A binder for the HTH-type transcriptional regulator HdfR from Actinomycetes faces a largely helical site where nonpolar side chains lie among charged ones. It must displace water from the former without burying the latter unpaired.

Target sequence: MTYLDLRLVRYFTVVAAHRHFGRAAAELRIAQPSLSRQIRNLEQRLGARLIDRTPQGSRLTEAGEVFLPRANTILRAIAAATRATAQPDNHRLHRRDHHSPGHP

Starting 72-residue minibinder: EFLDESDLEYFQRMMFELFEEVLREAGPQNPRIARMFFAAIAKALKEVYRAFKEIREREKEKKKKKKKKKKR

A model of the two together, with the target as the first chain:
């Protein structure tokens, strides 16, 4: 919970995929009450409800449906950045994967 | 009339924090890579801000409709 809300964003995408807090919590290997609190935290920060909790499970609100594709874009960009720094650094510099040397 | 100021401040802080993280993750190794990741994140955050704004406007419209129903 330090300075980045990426964990909250990721948790939201998993709940959205399962449409069920219990199954999402099981995939994330955390307690369901903790997952619910983290989603509420994200909703408070964004100022909008993203997930309606119902006795039958959960569903995205209108806001949640709009937010989800952008959440995925953010996570993909951060994951790509993390992957680039986690590799031993110079394998891509050593290998030129440009199949278009004719592009000046 | 206008968006909640705390929501705008949150988006600005989130953008700043993500920018700092991209600089930390990619900046020392390759500034071009850092720029590419920052551009993708900045675009995503702009779209999130737009979506948030739309949601606020729709919620305001729903509140106005509820007030009209309540008066009848």
């Amino acid at each position: 919970m330090t300075y980045l809300d990426l964990r909250l964003v990721r948790y939201f995408t998993v709940v959205a995929a399962h449409r069920h807090f219990g199954r999402a919590a099981a995939e994330l290997r955390i307690a369901q009450p903790s997952l619910s609190r983290q989603i509420r935290n994200l909703e408070q920060r964004l100022g909008a409800r993203l997930i309606d909790r119902t006795p039958q499970g959960s569903r995205l609100t209108e806001a949640g449906e709009v937010f989800l594709p952008r959440a995925n874009t953010i996570l993909r960009a951060i994951a790509a950045a993390t992957r680039a720094t986690a590799q031993p650094d110079n394998h891509r510099l050593h290998r030129r994967d440009h199949h278009s040397p004719g592009h000046p | 009339e206008f968006l909640d100021e705390s929501d705008l401040e949150y988006f600005q802080r989130m953008m700043f924090e993500l920018f700092e993280e991209v600089l930390r993750e990619a900046g020392p190794q390759n500034p071009r890579i850092a720029r590419m990741f920052f551009a993708a994140i900045a675009k995503a955050l702009k779209e999130v801000y737009r979506a948030f704004k739309e949601i606020r406007e729709r919620e305001k419209e729903k509140k106005k409709k509820k007030k009209k129903k309540k008066k009848r």

All structures and binding effects described here are computed estimates that await experimental confirmation. The starting design, which could not be placed reliably on the target, was the first baseline. A candidate replaced the baseline only if predicted to bind better; otherwise its substitutions were discarded. Residues are the binder's unless assigned to the target.

## Candidate 1

Taken alone, the prediction for Leu18→Met/Phe37→Trp/Leu45→Pro suggested looser binding than the baseline's. Neither design had a dependable binding mode, so contacts offered no explanation. Proline lacks a backbone amide hydrogen and may have disrupted helix 2.

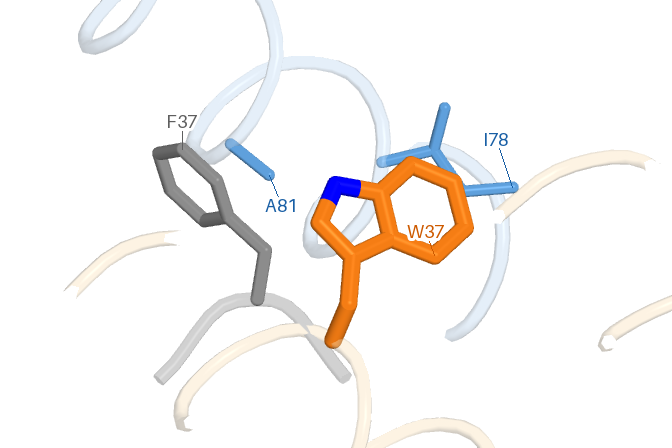
Phe37→Trp near target Ile78 and Ala81, with the old binder laid onto the new pose (old side chain gray, new orange, target residues blue). These views use one predicted model apiece and draw its polar contacts as dashes; the discussion ignores those that don't recur across predictions.

## Candidate 2

It seemed from the models that Gln29→Glu/Lys43→Arg/Phe52→Trp bound less strongly than the baseline. The substitutions added negative charge to the connecting loop and bulk to helix 2, but the binder's placement stayed uncertain, leaving the decline unexplained.

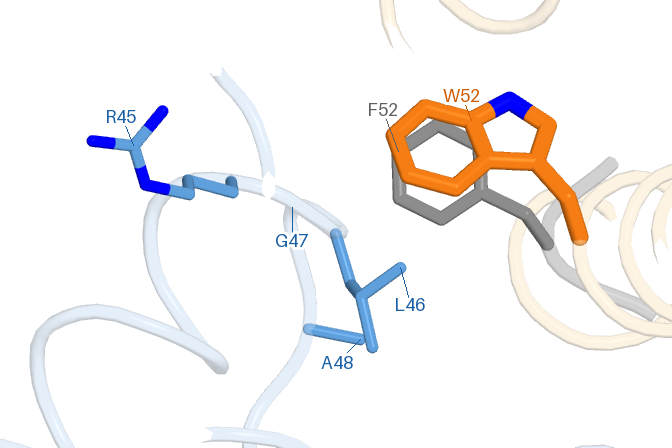
Phe52→Trp beside target Arg45, Leu46, Gly47 and Ala48.

## Candidate 3

Under Met14→Leu/Ala44→Glu, predicted affinity moved upward, and this candidate became the baseline. A defined complex emerged in which Glu44, on helix 2, lay against target Arg70, Thr73 and Ile74 and formed a salt bridge with the arginine. Unlike alanine, glutamate offers both methylene groups for packing and a terminal negative charge. Leu14, on helix 1, made no persistent target contact, although the two effects were not separated.

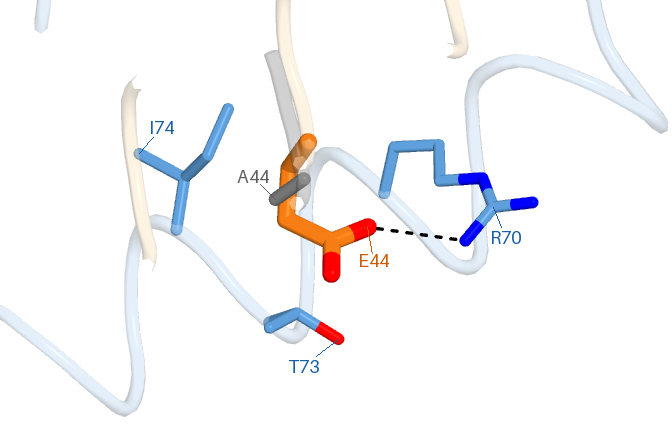
Ala44→Glu with target Arg70, Thr73 and Ile74.

## Candidate 4

Gln29→Met/Glu44→Leu/Ile55→Val was compared with the baseline, and its computed binding was judged far worse. No reliable complex remained. Leucine could not keep the salt bridge to target Arg70, and valine shortened a helix 2 side chain that had met target Glu62 and Ala63. Either could have mattered; loop residue Gln29 had held no lasting contact.

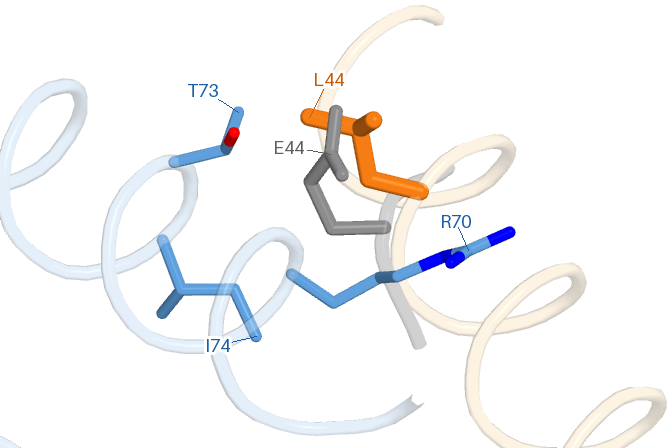
Glu44→Leu with target Arg70, Thr73 and Ile74.

## Candidate 5

In the Asp4→Arg/Ala26→Lys/Pro28→Ile variant, predicted recognition of the target was greatly improved, and all three substitutions entered the baseline. Two previously unengaged loop positions found partners: Arg4 hydrogen-bonded to the backbone of target Gln44 and rested on target Gly47, while Ile28 covered target Ala81. On helix 1, Lys26 only grazed target Leu6, Thr82 and Thr85, whereas alanine had packed against the last of these.

The binder also shifted. Glu1 gained a backbone hydrogen bond with target Arg49, and Phe2 and Leu3 met target Ala48 and Gln44, respectively. Tyr10 and Phe11 drew away from target Leu46, and Leu18 from target Leu6. Anchoring through both loops plausibly outweighed those losses.

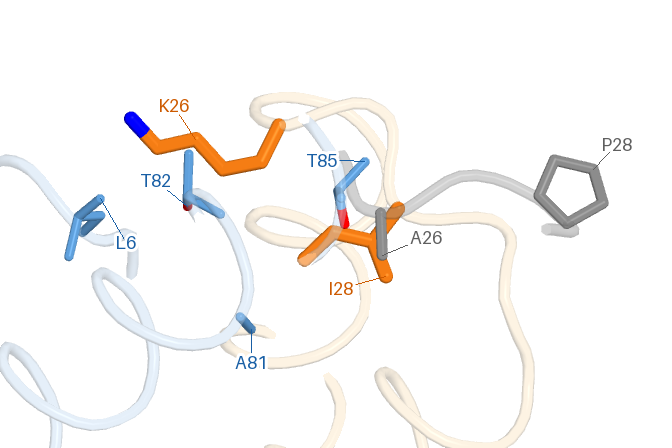
Ala26→Lys/Pro28→Ile near target Leu6, Ala81, Thr82 and Thr85, with the old binder laid onto the new pose.

## Candidate 6

On the prediction alone, Glu1→Asp/Asn30→Pro/Glu44→Met may well have bound far less tightly than the baseline. The binding mode became uncertain. Methionine has the length but not the charge to pair with target Arg70, a likely liability. Altering Glu1, which had bonded to the target backbone, or stiffening the loop at the unengaged Asn30 may have contributed.

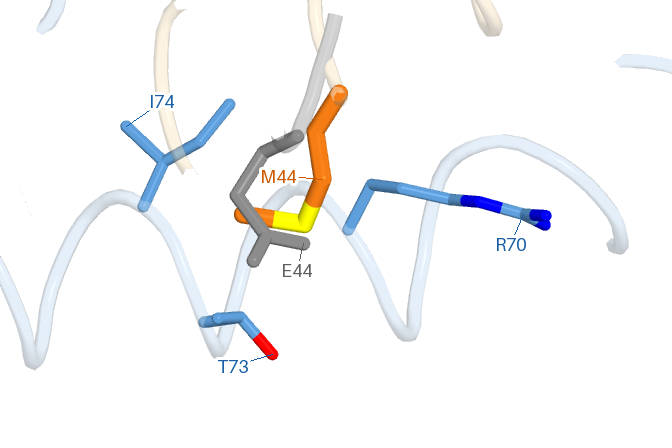
Glu44→Met with target Arg70, Thr73 and Ile74.

## Candidate 7

Leu18→Ile/Leu45→Met/Ile55→Gln appeared, as modelled, to bind much less strongly than the baseline. Leu18 had contacted target Leu4 and Asp5, Leu45 target Ile74, and Ile55 target Glu62 and Val66. Changing shape or polarity at all three probably disturbed packing along both helices, and no trustworthy placement survived.

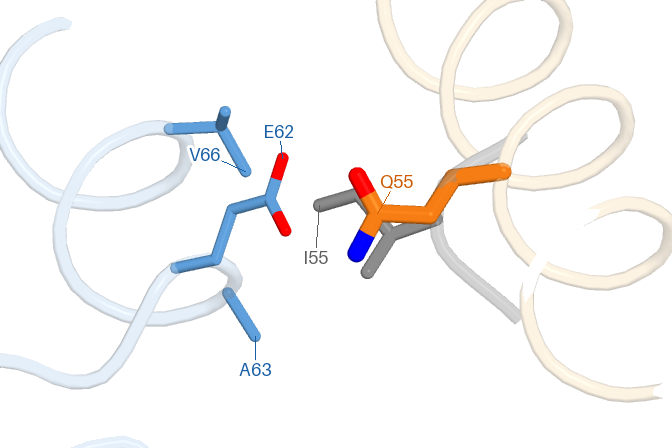
Ile55→Gln near target Glu62, Ala63 and Val66, with the variant laid onto the earlier pose.

## Candidate 8

Under Phe11→Pro/Gly27→Pro, computed affinity fell sharply. Position 11 lost its light touch on target Leu46, while loop position 27 still brushed target Thr85. Tyr10 gained contact with target Leu46, but Glu1 and Leu3 lost their backbone hydrogen bonds to the target. The prolines may have strained helix 1 and the following turn.

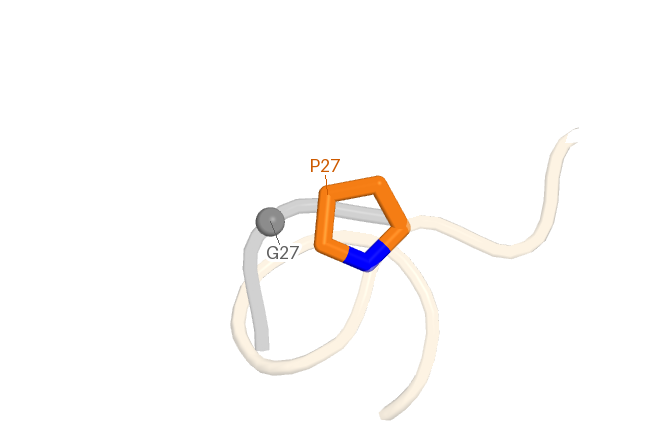
Gly27→Pro, with no target residue close enough to draw.

## Candidate 9

Set against the baseline, Glu17→Gln/Arg32→Glu/Ala51→Arg was judged worse in predicted binding. Glu17, on helix 1, had packed against target Tyr3, bonded to the backbone of target Leu4 and paired with target Arg45; glutamine offered only a hydrogen bond to the backbone of target Thr2. Arg51 retained contact with target Val66 but brought positive charge near target Arg70. Poorer charge matching was a plausible cause, despite a new salt bridge from Glu47 to target Arg70. Position 32 stayed unengaged.

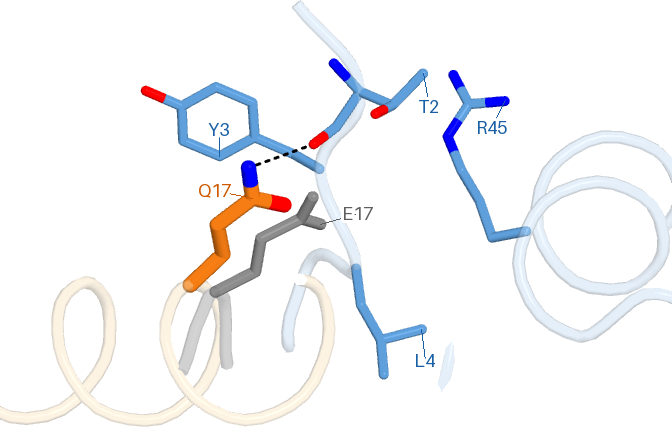
Glu17→Gln with target Thr2, Tyr3, Leu4 and Arg45.

## Candidate 10

With Glu1→Lys/Gly27→Asp/Phe52→Ile, modelled recognition was far poorer than in the baseline. Phe52 had spanned target Ala48, Ala63 and Val66, whereas the smaller isoleucine met target Leu46 and Ala48. Lys1 lost the backbone bond to target Arg49, and Asp27, like glycine, merely skimmed target Thr85. Both the missing ring and a loosened N-terminus may have counted.

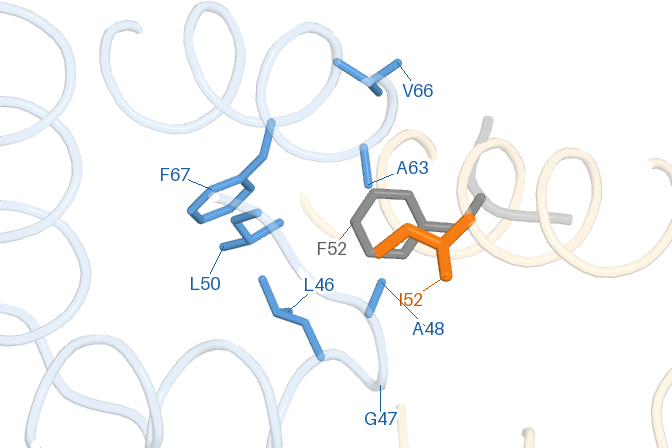
Phe52→Ile amid target Leu46, Ala48, Ala63 and Val66.

## Candidate 11

Taken alone, the estimate for Glu17→Tyr/Lys26→Gln/Arg32→His pointed to much looser binding than the baseline's. Tyr17 kept none of glutamate's contacts, Gln26 only brushed target Thr82, and position 32 again had no steady partner. As in candidate 9, removing the charge facing target Arg45 was a likely cost.

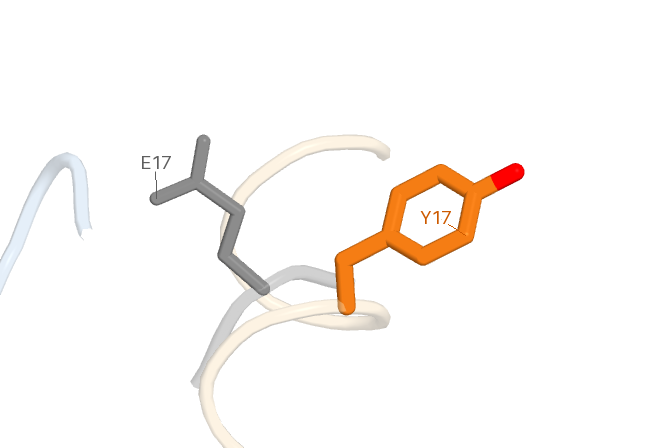
Glu17→Tyr, with the old binder laid onto the new pose and no target residue close enough to draw.

## Candidate 12

It seemed that Leu14→Met/Met36→Leu bound less strongly than the baseline in the computed complex. Leu14 by now lay against target Leu4, Arg45 and Leu46, and methionine did likewise; position 36 remained off the interface. Glu1 and Leu3 lost target interactions, but contacts at the substituted sites did not explain the decline.

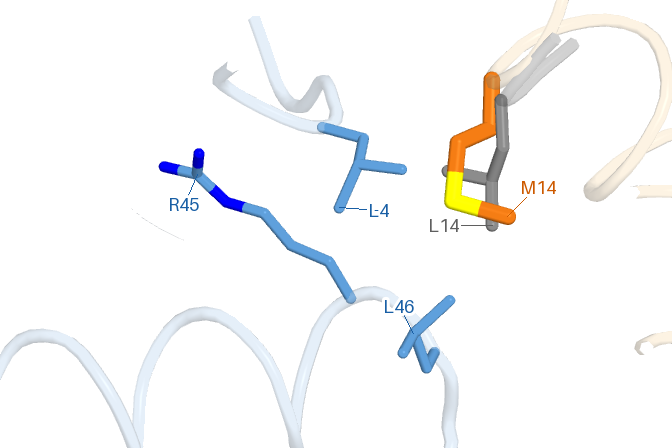
Leu14→Met with target Leu4, Arg45 and Leu46.

## Candidate 13

Under Ala40→Val/Phe52→Leu, expected affinity moved downward. On helix 2, Val40 packed more fully against target Ala77, while Leu52 exchanged target Val66 for target Leu46, and N-terminal contacts were lost. As with isoleucine, an aliphatic side chain may have filled this space less well than phenylalanine.

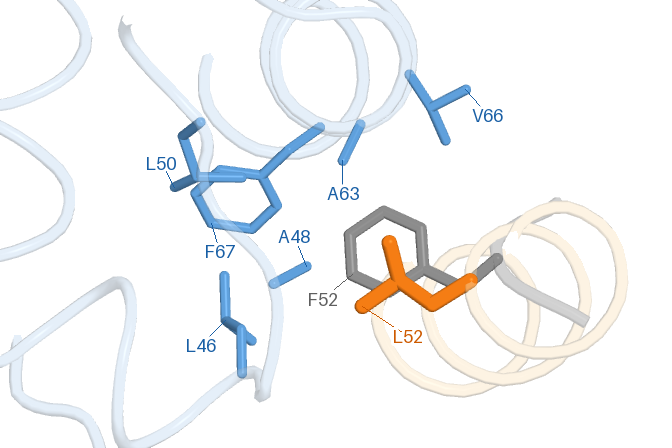
Phe52→Leu amid target Leu46, Ala48, Ala63 and Val66.

## Candidate 14

Tyr10→Leu/Ile55→Val was assessed against the baseline, and its predicted binding was far worse. The binder could no longer be placed reliably. Tyr10 had lain along target Arg45 and hydrogen-bonded to its backbone, a bond that leucine's side chain cannot make. Valine may also have fallen short of target Glu62 and Val66.

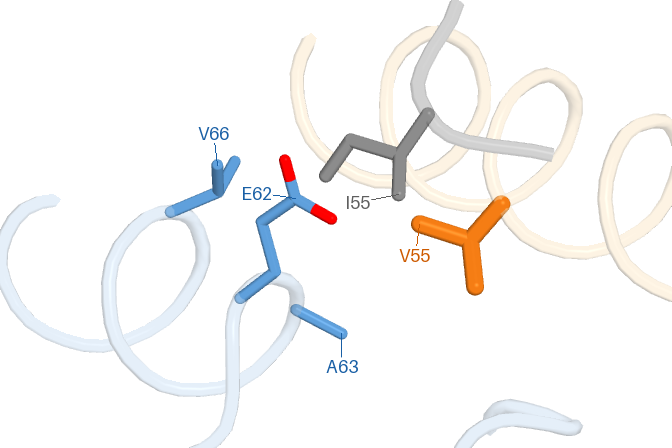
Ile55→Val with target Glu62, Ala63 and Val66.

## Candidate 15

In the Lys26→Phe/Val48→Ala variant, computed recognition was much poorer than in the baseline. Phe26 replaced glancing contacts with packing against target Leu6, Ile78 and Thr82. On helix 2, however, Ala48 kept target Phe67 but lost target Arg70, and N-terminal contacts disappeared. The added nonpolar surface apparently did not compensate.

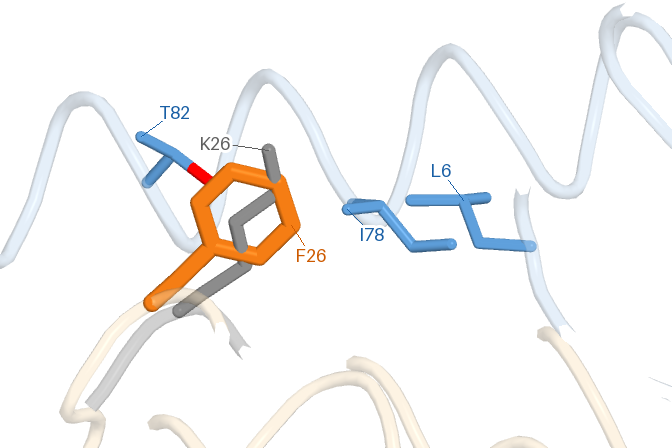
Lys26→Phe with target Leu6, Ile78 and Thr82.

## Candidate 16

On the prediction alone, Arg4→Glu/Glu44→Asp may well have bound far less tightly than the baseline. Glu4 lost arginine's contacts with target Gln44 and Gly47. Asp44 still touched target Arg70, but without the salt bridge or the packing against target Thr73 and Ile74. Aspartate is one methylene shorter, suggesting that reach mattered alongside charge.

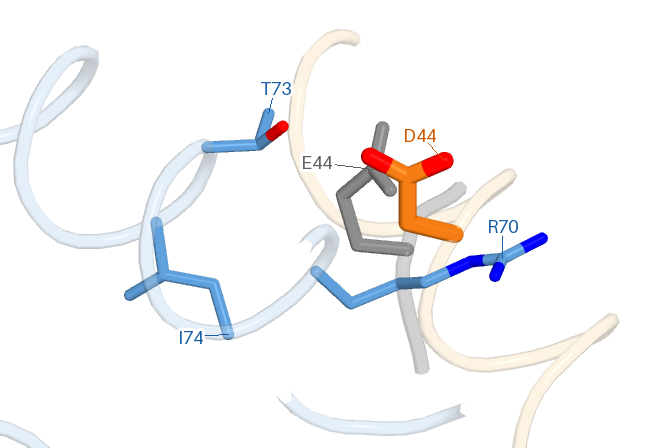
Glu44→Asp with target Arg70, Thr73 and Ile74.

## Candidate 17

Leu18→Phe/Glu21→Met seemed, as modelled, to bind much less strongly than the baseline. Phe18 kept target Leu4, left target Asp5 and reached target Leu46, Phe67 and Ile74. Met21 removed a negative charge beside target Asp5 and lay along target Leu4 through Leu6. The binder shifted and lost N-terminal backbone bonds, so extra bulk on helix 1 may have displaced it.

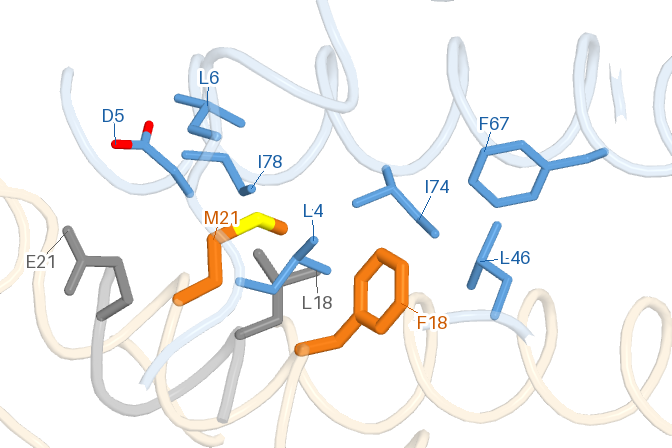
Leu18→Phe/Glu21→Met amid target Leu4, Asp5, Leu6, Leu46, Phe67 and Ile74.

## Candidate 18

Under Glu21→Asn/Phe37→Leu, predicted affinity moved upward, and both substitutions were kept. Neutral Asn21 stayed against target Asp5 without the like-charge pairing and hydrogen-bonded to the backbone of target Leu6. On helix 2, Leu37 preserved packing with target Ile78 and Ala81 and added target Ala77. Tyr10 gained a hydrogen bond to target Arg45, although Arg4 lost its bond to target Gln44, and Phe52 and Ile55 left target Val66. Reduced repulsion, a closer fit, or both could explain the gain.

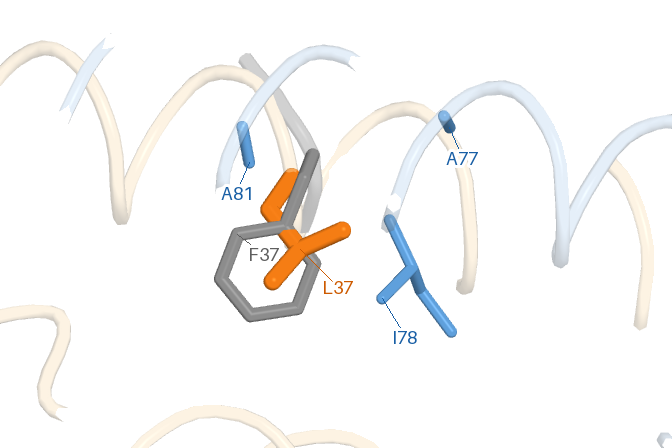
Phe37→Leu with target Ala77, Ile78 and Ala81.

## Final design and target preferences

Candidate 18 was the best design, with a confidently modelled interface and far better predicted binding than the start. It carried Asp4→Arg/Met14→Leu/Glu21→Asn/Ala26→Lys/Pro28→Ile/Phe37→Leu/Ala44→Glu.

Final sequence: EFLRESDLEYFQRLMFELFENVLREKGIQNPRIARMLFAAIAKELKEVYRAFKEIREREKEKKKKKKKKKKR

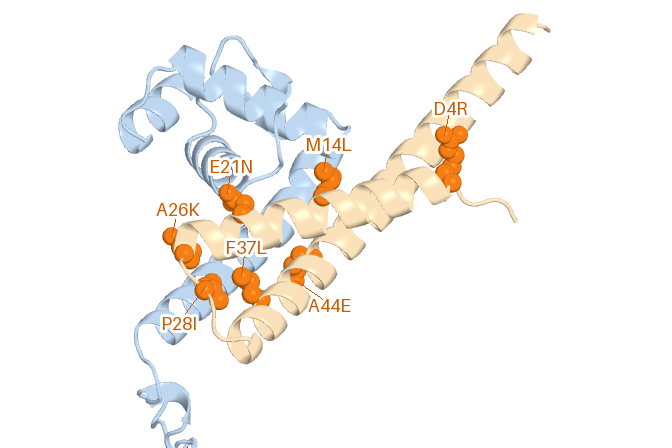
The final complex, with the target pale blue, the binder pale orange and side chains that differ from the start as orange spheres.

Because substitutions were always combined, individual preferences remained inferences. The predictions favored glutamates at positions 17 and 44, paired with target Arg45 and Arg70, a hydrogen-bonding tyrosine at 10, and a small, neutral polar residue at 21 beside target Asp5. Arg58 added a salt bridge to target Glu62 but was never varied.

For packing, they favored leucines at 14 and 18 against target Leu4, and Ile28 and Leu37 around target Ala81. Along helix 2, Leu45 met target Ile74, Val48 met target Phe67 and Arg70, and Phe52 and Ile55 shared target Ala63.

The predictions disfavored candidates that put proline within a helix, neutralized either key glutamate, shortened the side chains at 44, 48, 52 or 55, or placed like charges beside target Asp5 or Arg70. Aromatic bulk at 18 or 26 added contacts only in candidates that fared much worse, so the predictions favored matched size and charge over more hydrophobic surface.